# Reading a Helical Interface: A Minibinder Against the Thioesterase YigI

## The starting design

The target is YigI, a medium/long-chain acyl-CoA thioesterase from Gammaproteobacteria, an enzyme that cuts fatty acyl chains from coenzyme A. The sequence used here may be one domain of it.

Target sequence: MGFLKRTALEMLGEALVNKIPFNRHIGLEYESVGDEECVIKFDMKPELVGNYFHGILHGGVISSALDMVGGTMAAVGILNDNPATHLPQLKTKLAKLSTIDIRVDYLRPGRGEQFFAKAQLLRAGRKVAVVRMELENNEGSLIAVATGTYMVG

The binder is a minibinder of 72 residues, built mainly from three helices.

Starting binder sequence: DDDDADADAEDSDRFEEMFMEFLREVKENPDEFNSEEDKREMMQVAAVFALFFEDDDLMEEFLEFVEEFLNQ

A model of the two together, with the target as the first chain:
Amino acid sequence: MGFLKRTALEMLGEALVNKIPFNRHIGLEYESVGDEECVIKFDMKPELVGNYFHGILHGGVISSALDMVGGTMAAVGILNDNPATHLPQLKTKLAKLSTIDIRVDYLRPGRGEQFFAKAQLLRAGRKVAVVRMELENNEGSLIAVATGTYMVG
Amino acid sequence: DDDDADADAEDSDRFEEMFMEFLREVKENPDEFNSEEDKREMMQVAAVFALFFEDDDLMEEFLEFVEEFLNQ
């Protein structure tokens, strides 16, 4: 991957993950943004607890992390949709990127010190992208899986 | 509070640092960044920056740089 492409992808991670105020409240940070996979990470903290008796992640935190990594992966798909796209059209597509739906299967309690949300593009359609996502903890335990669809065109 | 402010400053510094490093590499290595693929990738960089620079004075200067790059 060349320098310009890596720059675009890393700046995309900064723009869509790290600088968003809601993501800062959760503590989401991109770990990697690539053509094949995007990874977002965050640490456990008291504000993220959903079940007081068990001290596990709120389900909404889980779905938020999965939606953010899925949207970032869809944005990579928009960048890779080229070669006749002009700069204003590319900017417009990125600005209009939106979640159509997301389905989350919560498989295990959200326990851990750190969590990793990962996404891969399943289908790069002209109008709709389909993304697979999964959340793991720092021990490799699979917490949740999801599929999302995103408007890209 | 101070940790939150430092994290925001580090993110802004990292974004600006990445931008400045990008400009430095392209300006210092013109023979390495003049292919048609480079032009497509420059448009990708520009699209991402434009999400954050829409109202800044720097946006106009950057867009002039991009235009010159695309026409080389």

Structures and outcomes alike come from computation; nothing here has been measured at the bench.

The starting design sits on a largely helical face of the target. Its helix 1 runs along the target's first helix, where binder F15, M18 and F22 meet target F3, L4, M11 and E14, and binder R14 pairs its positive charge with target E14. Helix 2 lies across the same target helix and also reaches a second one: binder V45 and V48 cover target T7, A8, M11 and L12, while binder A46, A47 and L51 face target L87, L90, L94 and A95. Between the helices, the loop residue F33 covers target F3 and L4. The surface is greasy, but charged target residues such as K5, K19 and K91 are scattered through it.

F22A means that phenylalanine 22 of the binder becomes alanine. Each trial starts from the parent, the best design so far, and a variant becomes the new parent only if it is predicted to bind better.

## Trial 1: F22A

My guess is that F22A strengthens binding, and the variant becomes the parent. F22 sits in helix 1, its ring against target F3, L4 and T7. Alanine leaves only faint contact with those three residues. Nearby, binder F19 now meets target M11 and V26 meets L4, though the salt bridge from binder R14 to target E14 disappears. Losing a large aromatic contact would normally cost binding, so the contacts don't fully explain the gain; perhaps the bulky ring fits poorly here.

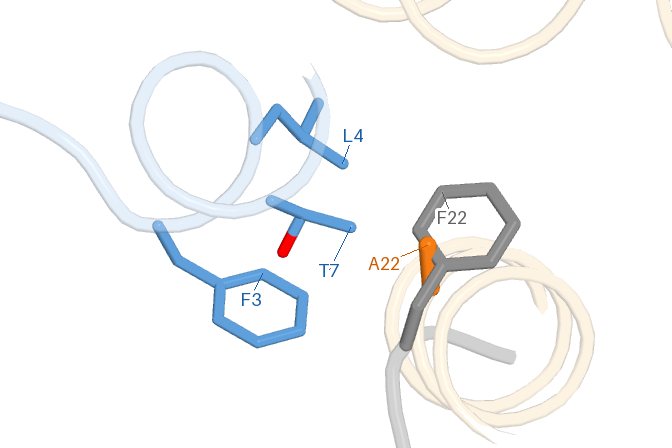
Close-up of F22A, with the old side chain in gray, the new one in orange and target residues F3, L4 and T7 in blue. The close-ups each come from a single predicted structure, whose polar contacts are dashed; the text follows the consensus of the predictions, so the two can differ.

## Trial 2: E41D

Per the model, binding after E41D, relative to the parent, moves upward, so D41 is carried forward alongside A22. Position 41 lies in helix 2, beside target L4 and K5. Aspartate is one carbon shorter than glutamate but keeps the negative charge, and it touches the same two target residues. That charge suits a site next to a lysine, yet both side chains have it, so it cannot account for the difference. Elsewhere, binder L51 gains contact with target L87 and L90, which may contribute.

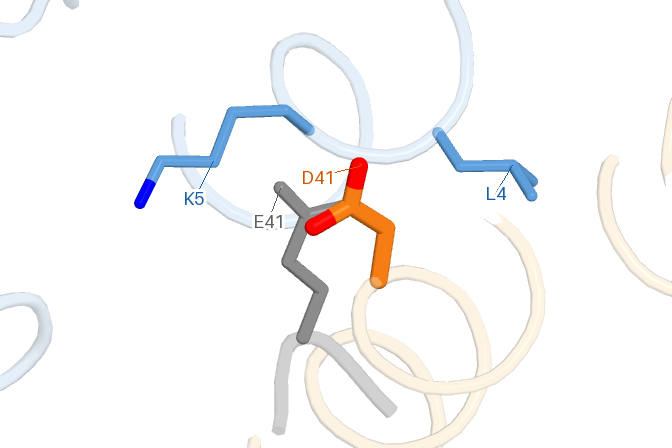
Close-up of E41D beside target residues L4 and K5.

## Trial 3: F33Y

Status of F33Y: predicted affinity diminished versus the parent, which stays as it was. F33 is in the loop between helices 1 and 2, where it covers target F3 and L4. Tyrosine keeps the aromatic ring and both contacts, but adds a polar hydroxyl. The likely reason for the drop is that this group gains little beside two greasy residues. Binder L51 also loses its contact with target L87.

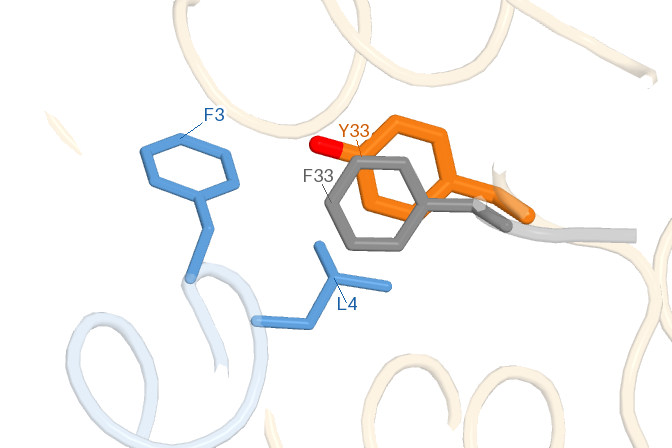
Close-up of F33Y near target residues F3 and L4, with the old binder laid onto the new pose.

## Trial 4: L51M

L51M was evaluated for its effect on binding to the target, and the predicted call is unfavorable; the parent is kept. In the parent, L51 of helix 2 touches target L87, L90, K91 and L94. Methionine is just as greasy but longer and more flexible, and it settles against L94 and A95 instead. The backbone hydrogen bond from binder F53 to target K91 is lost as well. A plausible inference is that the flexible chain holds this site less firmly than leucine does.

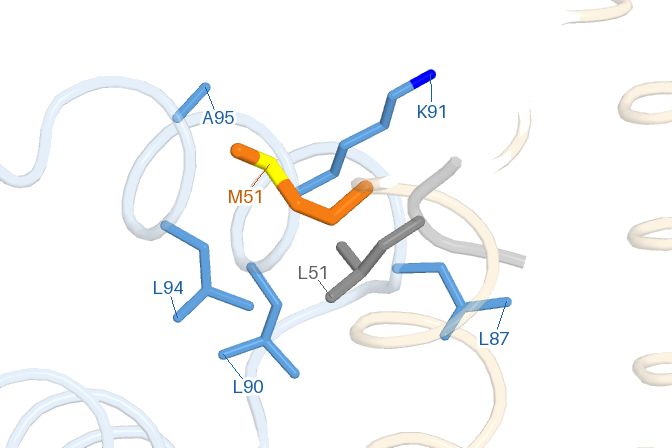
Close-up of L51M among target residues L87, L90, K91, L94 and A95.

## Trial 5: D56L

Scoring of D56L against the target places it below the parent, so the prediction leaves D56 in place. This residue belongs to helix 3, where its negative charge forms a salt bridge with target K91. Leucine has no charge to offer the lysine and finds no lasting contact with the target. Losing that attraction is the probable cost.

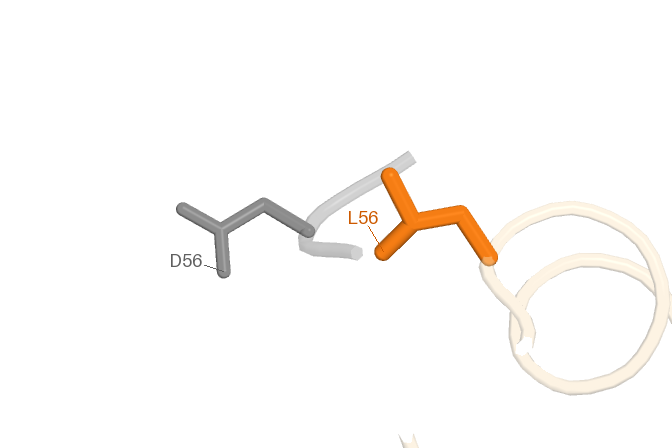
Close-up of D56L with the old binder laid onto the new pose; no target residue is close enough to be drawn.

## Trial 6: F19L

The F19L variant is set against the parent, and its predicted binding to the target is found to be inferior; F19 remains. The phenylalanine lies in helix 1 against target M11. Leucine still reaches M11, but it is smaller and has no aromatic ring. The loss of that broad surface is a reasonable explanation, although several contacts in helix 2 shift too.

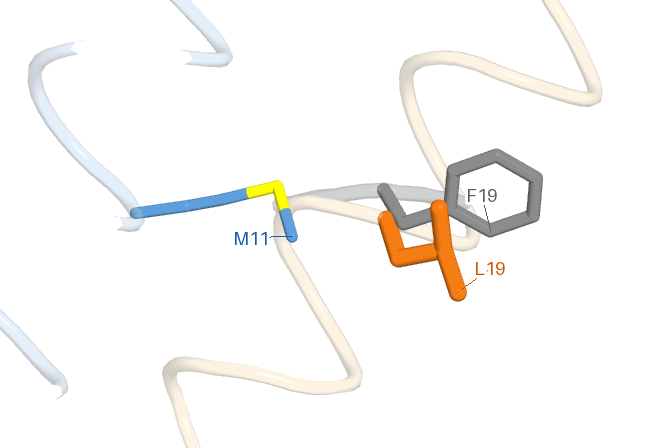
Close-up of F19L at target residue M11.

## Trial 7: F15M/E25A/V45S

My guess is that F15M/E25A/V45S weakens binding, and by a large margin; the parent is unchanged. In helix 1, F15 touches target M11, E14 and A15, and methionine keeps all three contacts. E25, also in helix 1, lies near target F3, as does the alanine that replaces it. The clearest change is in helix 2, where V45 covers target L4, T7 and A8. Serine touches only A8, and its side chain hydrogen-bonds to the backbone there. Trading a greasy side chain for a small polar one may hurt, but the trial cannot separate the three replacements.

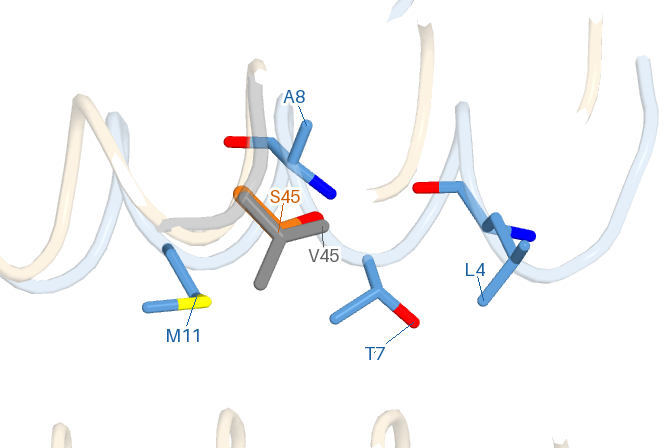
Close-up of V45S, one of the three replacements, with target residues L4, T7, A8 and M11.

## Trial 8: D38W

Per the model, binding after D38W, relative to the parent, moves downward, and D38 stays. This aspartate stands at the start of helix 2, only just within reach of target L4. Tryptophan, large and aromatic, makes firm contact with L4, as its chemistry would suggest. Meanwhile binder F19 loses target M11. The new contact evidently does not pay for the change, perhaps because so bulky a group disturbs its surroundings.

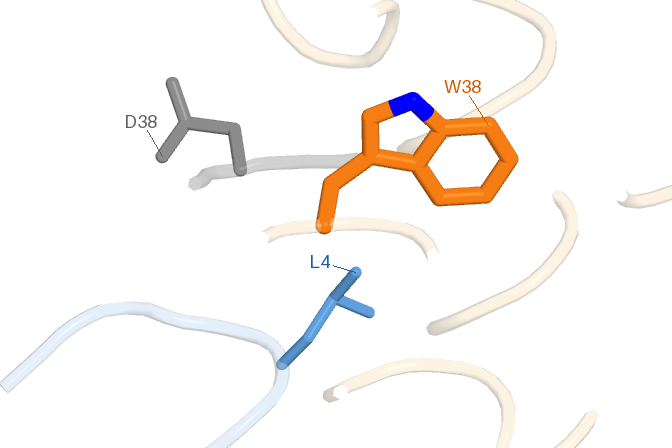
Close-up of D38W at target residue L4.

## Trial 9: F49L

Status of F49L: predicted affinity diminished versus the parent, which is retained. F49 lies in helix 2 and, like F19, rests against target M11. Leucine keeps that contact with a smaller, non-aromatic side chain. Around it, binder V48 lets go of target L79 and V45 of L4. The reduced bulk probably fills the site less well.

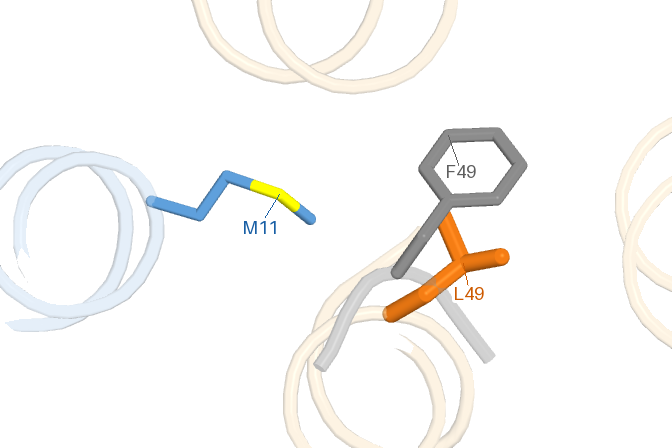
Close-up of F49L at target residue M11.

## Trial 10: A47L/F49N/F52Q

A47L/F49N/F52Q was evaluated for its effect on binding to the target, and the predicted call is unfavorable; none of the three is carried forward. All sit in helix 2. A47 touches target A84, while the larger leucine reaches L87 and L90, just as binder L51 loses those same two residues. N49 still meets target M11, but as a polar side chain. F52 rests on target A15, and glutamine makes no lasting contact. Replacing two aromatic residues with polar ones is the likelier source of the loss, though the trial does not isolate it.

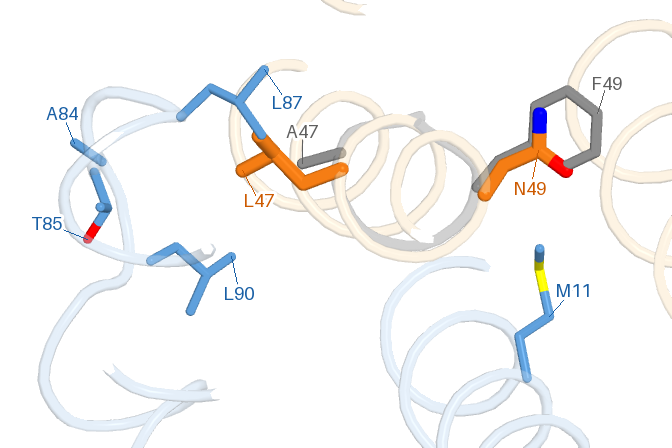
Close-up of A47L and F49N with target residues M11, A84, T85, L87 and L90.

## Trial 11: L63R

Scoring of L63R against the target places it below the parent, again as a prediction, and L63 is kept. The leucine projects from helix 3 onto target L87, one greasy side chain against another. Arginine is long and positively charged, and it finds no stable partner on the target. The mismatch between a charged group and a greasy site probably explains the drop.

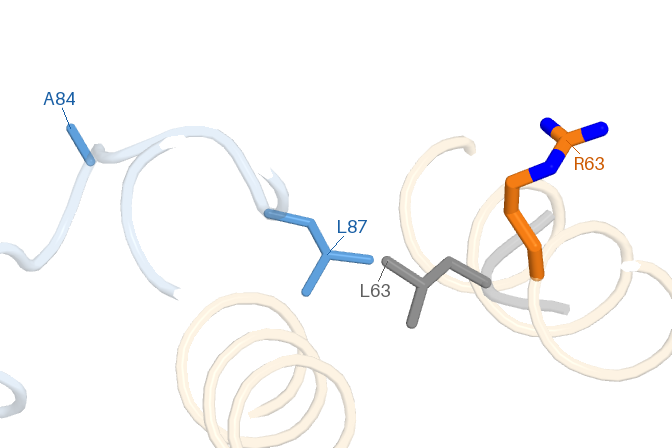
Close-up of L63R near target residues A84 and L87.

## Trial 12: A22L/M42Q/F53Y

The A22L/M42Q/F53Y variant is set against the parent, and its predicted binding to the target is found to be far inferior. The parent stands. There, A22 makes only faint contact with target F3, L4 and T7, M42 of helix 2 touches L4, and the backbone of loop residue F53 hydrogen-bonds to K91. For the variant, the model does not settle on a trustworthy arrangement, so its new contacts cannot be read, nor can blame be divided among the three.

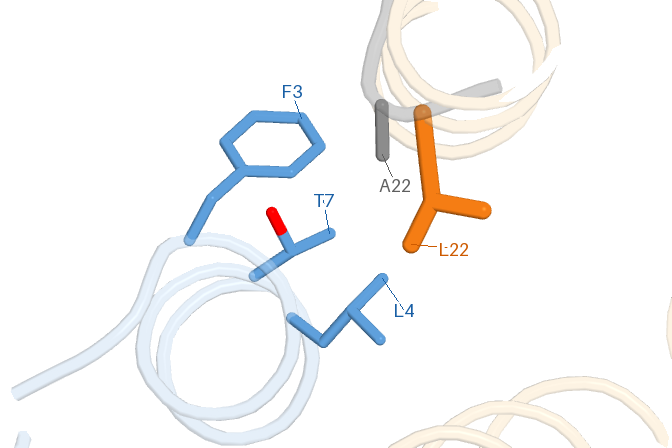
Close-up of A22L, one of the three replacements, with target residues F3, L4 and T7.

## Trial 13: M59E

My guess is that M59E weakens binding, so M59 stays in the parent. In helix 3, this methionine touches target L87 and K91. Glutamate forms a salt bridge with K91 but gives up L87. Opposite charges attract, yet the prediction suggests that here the bridge does not make up for the lost greasy contact.

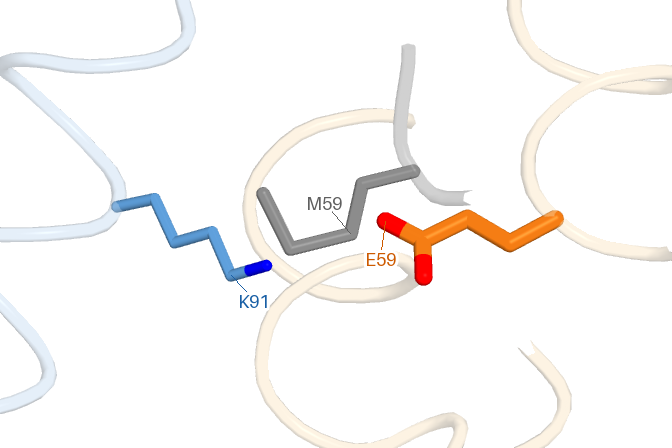
Close-up of M59E at target residue K91, with the old binder laid onto the new pose.

## Trial 14: D13S

Per the model, binding after D13S, relative to the parent, moves downward, and the parent keeps its aspartate. D13, in helix 1, forms a salt bridge with target K19. Serine is polar but uncharged, and it makes no steady contact with the target. Binder R14 regains its salt bridge with target E14, but this does not rescue the variant. Losing the negative charge near K19 is the likely reason.

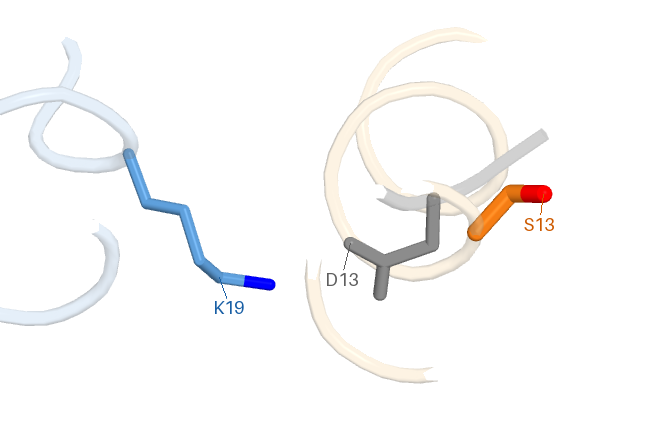
Close-up of D13S near target residue K19.

## Trial 15: F15L/M18L/M42I

Status of F15L/M18L/M42I: predicted affinity diminished versus the parent, which is left as it was. All three replacements keep the site greasy. In helix 1, L15 holds target M11 and E14 but loses A15, while L18 holds E10 and M11 but loses E14. In helix 2, I42 touches target L4 just as M42 does. The shorter side chains in helix 1 may cover less of the target, but the three effects cannot be told apart.

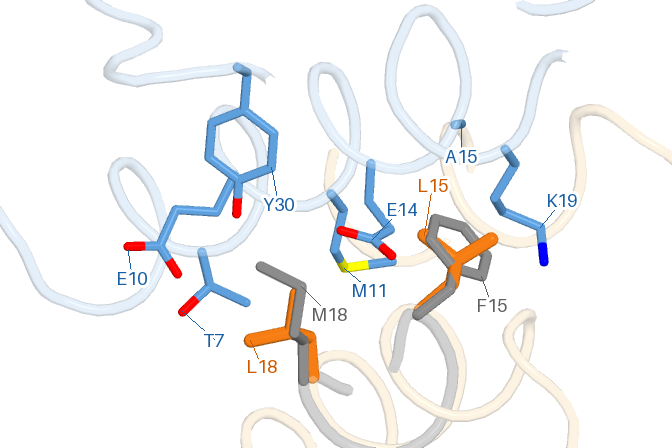
Close-up of F15L and M18L with target residues T7, E10, M11, E14, A15, K19 and Y30.

## Trial 16: V48Y

V48Y was evaluated for its effect on binding to the target, and the predicted call is strongly unfavorable; V48 stays. This valine, in the middle of helix 2, fits against target M11, L12 and L79. Tyrosine touches A8, L12 and L79 but loses M11, and binder V45 and L51 also lose contacts. A large side chain with a polar hydroxyl is probably too much for a site that holds a compact, greasy one.

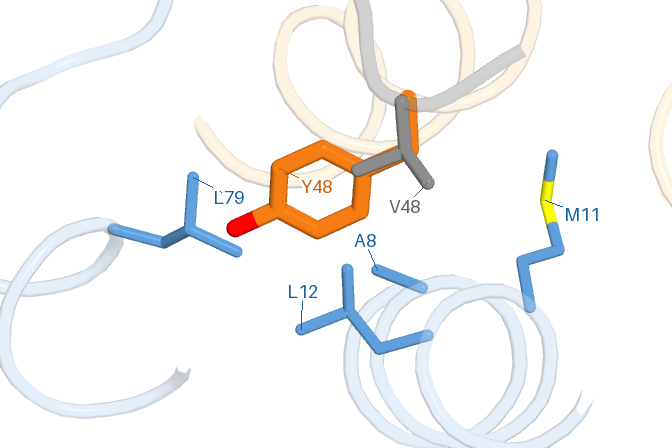
Close-up of V48Y with target residues A8, M11, L12 and L79.

## Trial 17: F49P

Scoring of F49P against the target places it far below the parent, by prediction, and F49 is retained. Proline still touches target M11, so that contact cannot explain the size of the drop. The backbone offers a better reason: proline fits poorly in the middle of a helix, and it probably disturbs helix 2. Binder A47, V48 and L51 each lose a target contact.

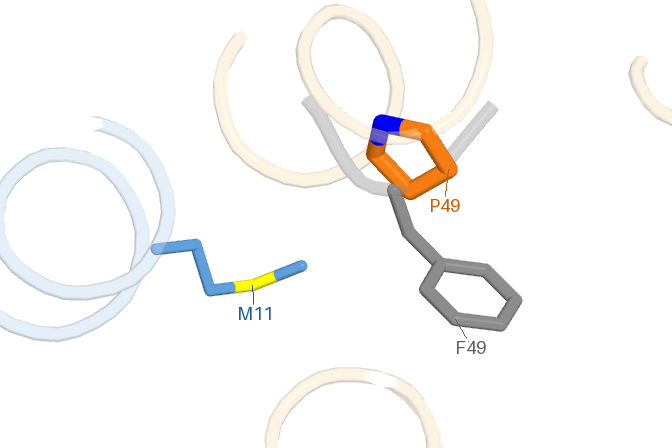
Close-up of F49P at target residue M11.

## Trial 18: M43I/Q44E/L63V

The M43I/Q44E/L63V variant is set against the parent, and its predicted binding to the target is found to be superior; all three replacements are carried forward. In helix 2, M43 only grazes target A84, whereas I43 rests on L87. Next to it, the side chain of Q44 hydrogen-bonds to the backbone of target L79 and A84; E44 gives up those bonds, forms a salt bridge with K5 and still touches L79. In helix 3, V63 keeps target L87 and adds P88. Better matched charge and more greasy contact may both help, but the trial does not show which replacement matters most.

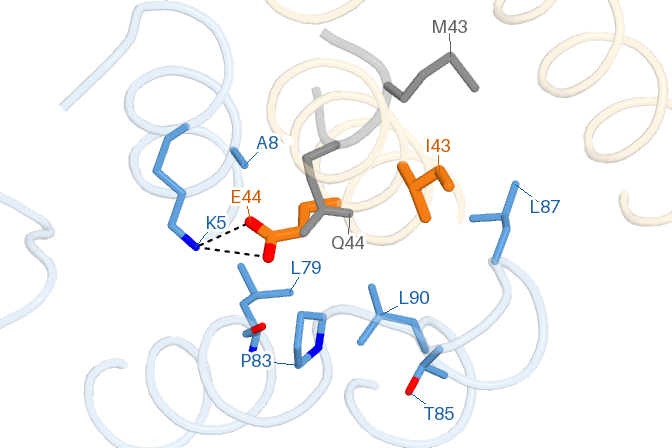
Close-up of M43I and Q44E with target residues K5, A8, L79, P83, T85, L87 and L90.

## The final design

The best design overall is the variant from Trial 18. It differs from the start by F22A, E41D, M43I, Q44E and L63V, and is predicted to bind far better.

Final binder sequence: DDDDADADAEDSDRFEEMFMEALREVKENPDEFNSEEDKRDMIEVAAVFALFFEDDDLMEEFVEFVEEFLNQ

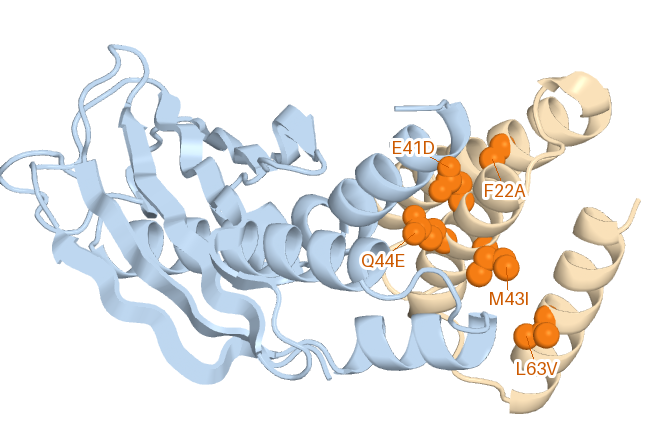
The whole final complex, with the target in pale blue, the binder in pale orange and the side chains that differ from the start as orange spheres.

## What this target wants from a binder

The predictions favor a greasy core with charges placed around it. Around target M11, they favor phenylalanine at binder positions 19 and 49: leucine is worse at both, and proline at 49 is much worse. F15 is probably best kept too, though its replacements were only tried in combination. Position 48 calls for compact valine rather than tyrosine, and position 51 for leucine rather than methionine. In the loop, F33 is favored over tyrosine against target F3 and L4.

Target L87 is a meeting point for helices 2 and 3. M59 and a greasy residue at 63 suit it, while charge at either position is disfavored. Isoleucine at 43 and valine at 63 belong to a successful combination, so their separate worth is unknown.

Negative charge is favored where it meets a target lysine without displacing a greasy contact: D13 near K19, D56 near K91 and D41 near K5, with E44 a probable helper. At position 22, alanine is favored over phenylalanine, for reasons the contacts leave open.

What to avoid, then, is polar or charged side chains on the greasy patches, proline within helix 2, and the assumption that more contact always means better binding. D38W gains a contact and is predicted to be worse; F22A loses contact and is predicted to be better.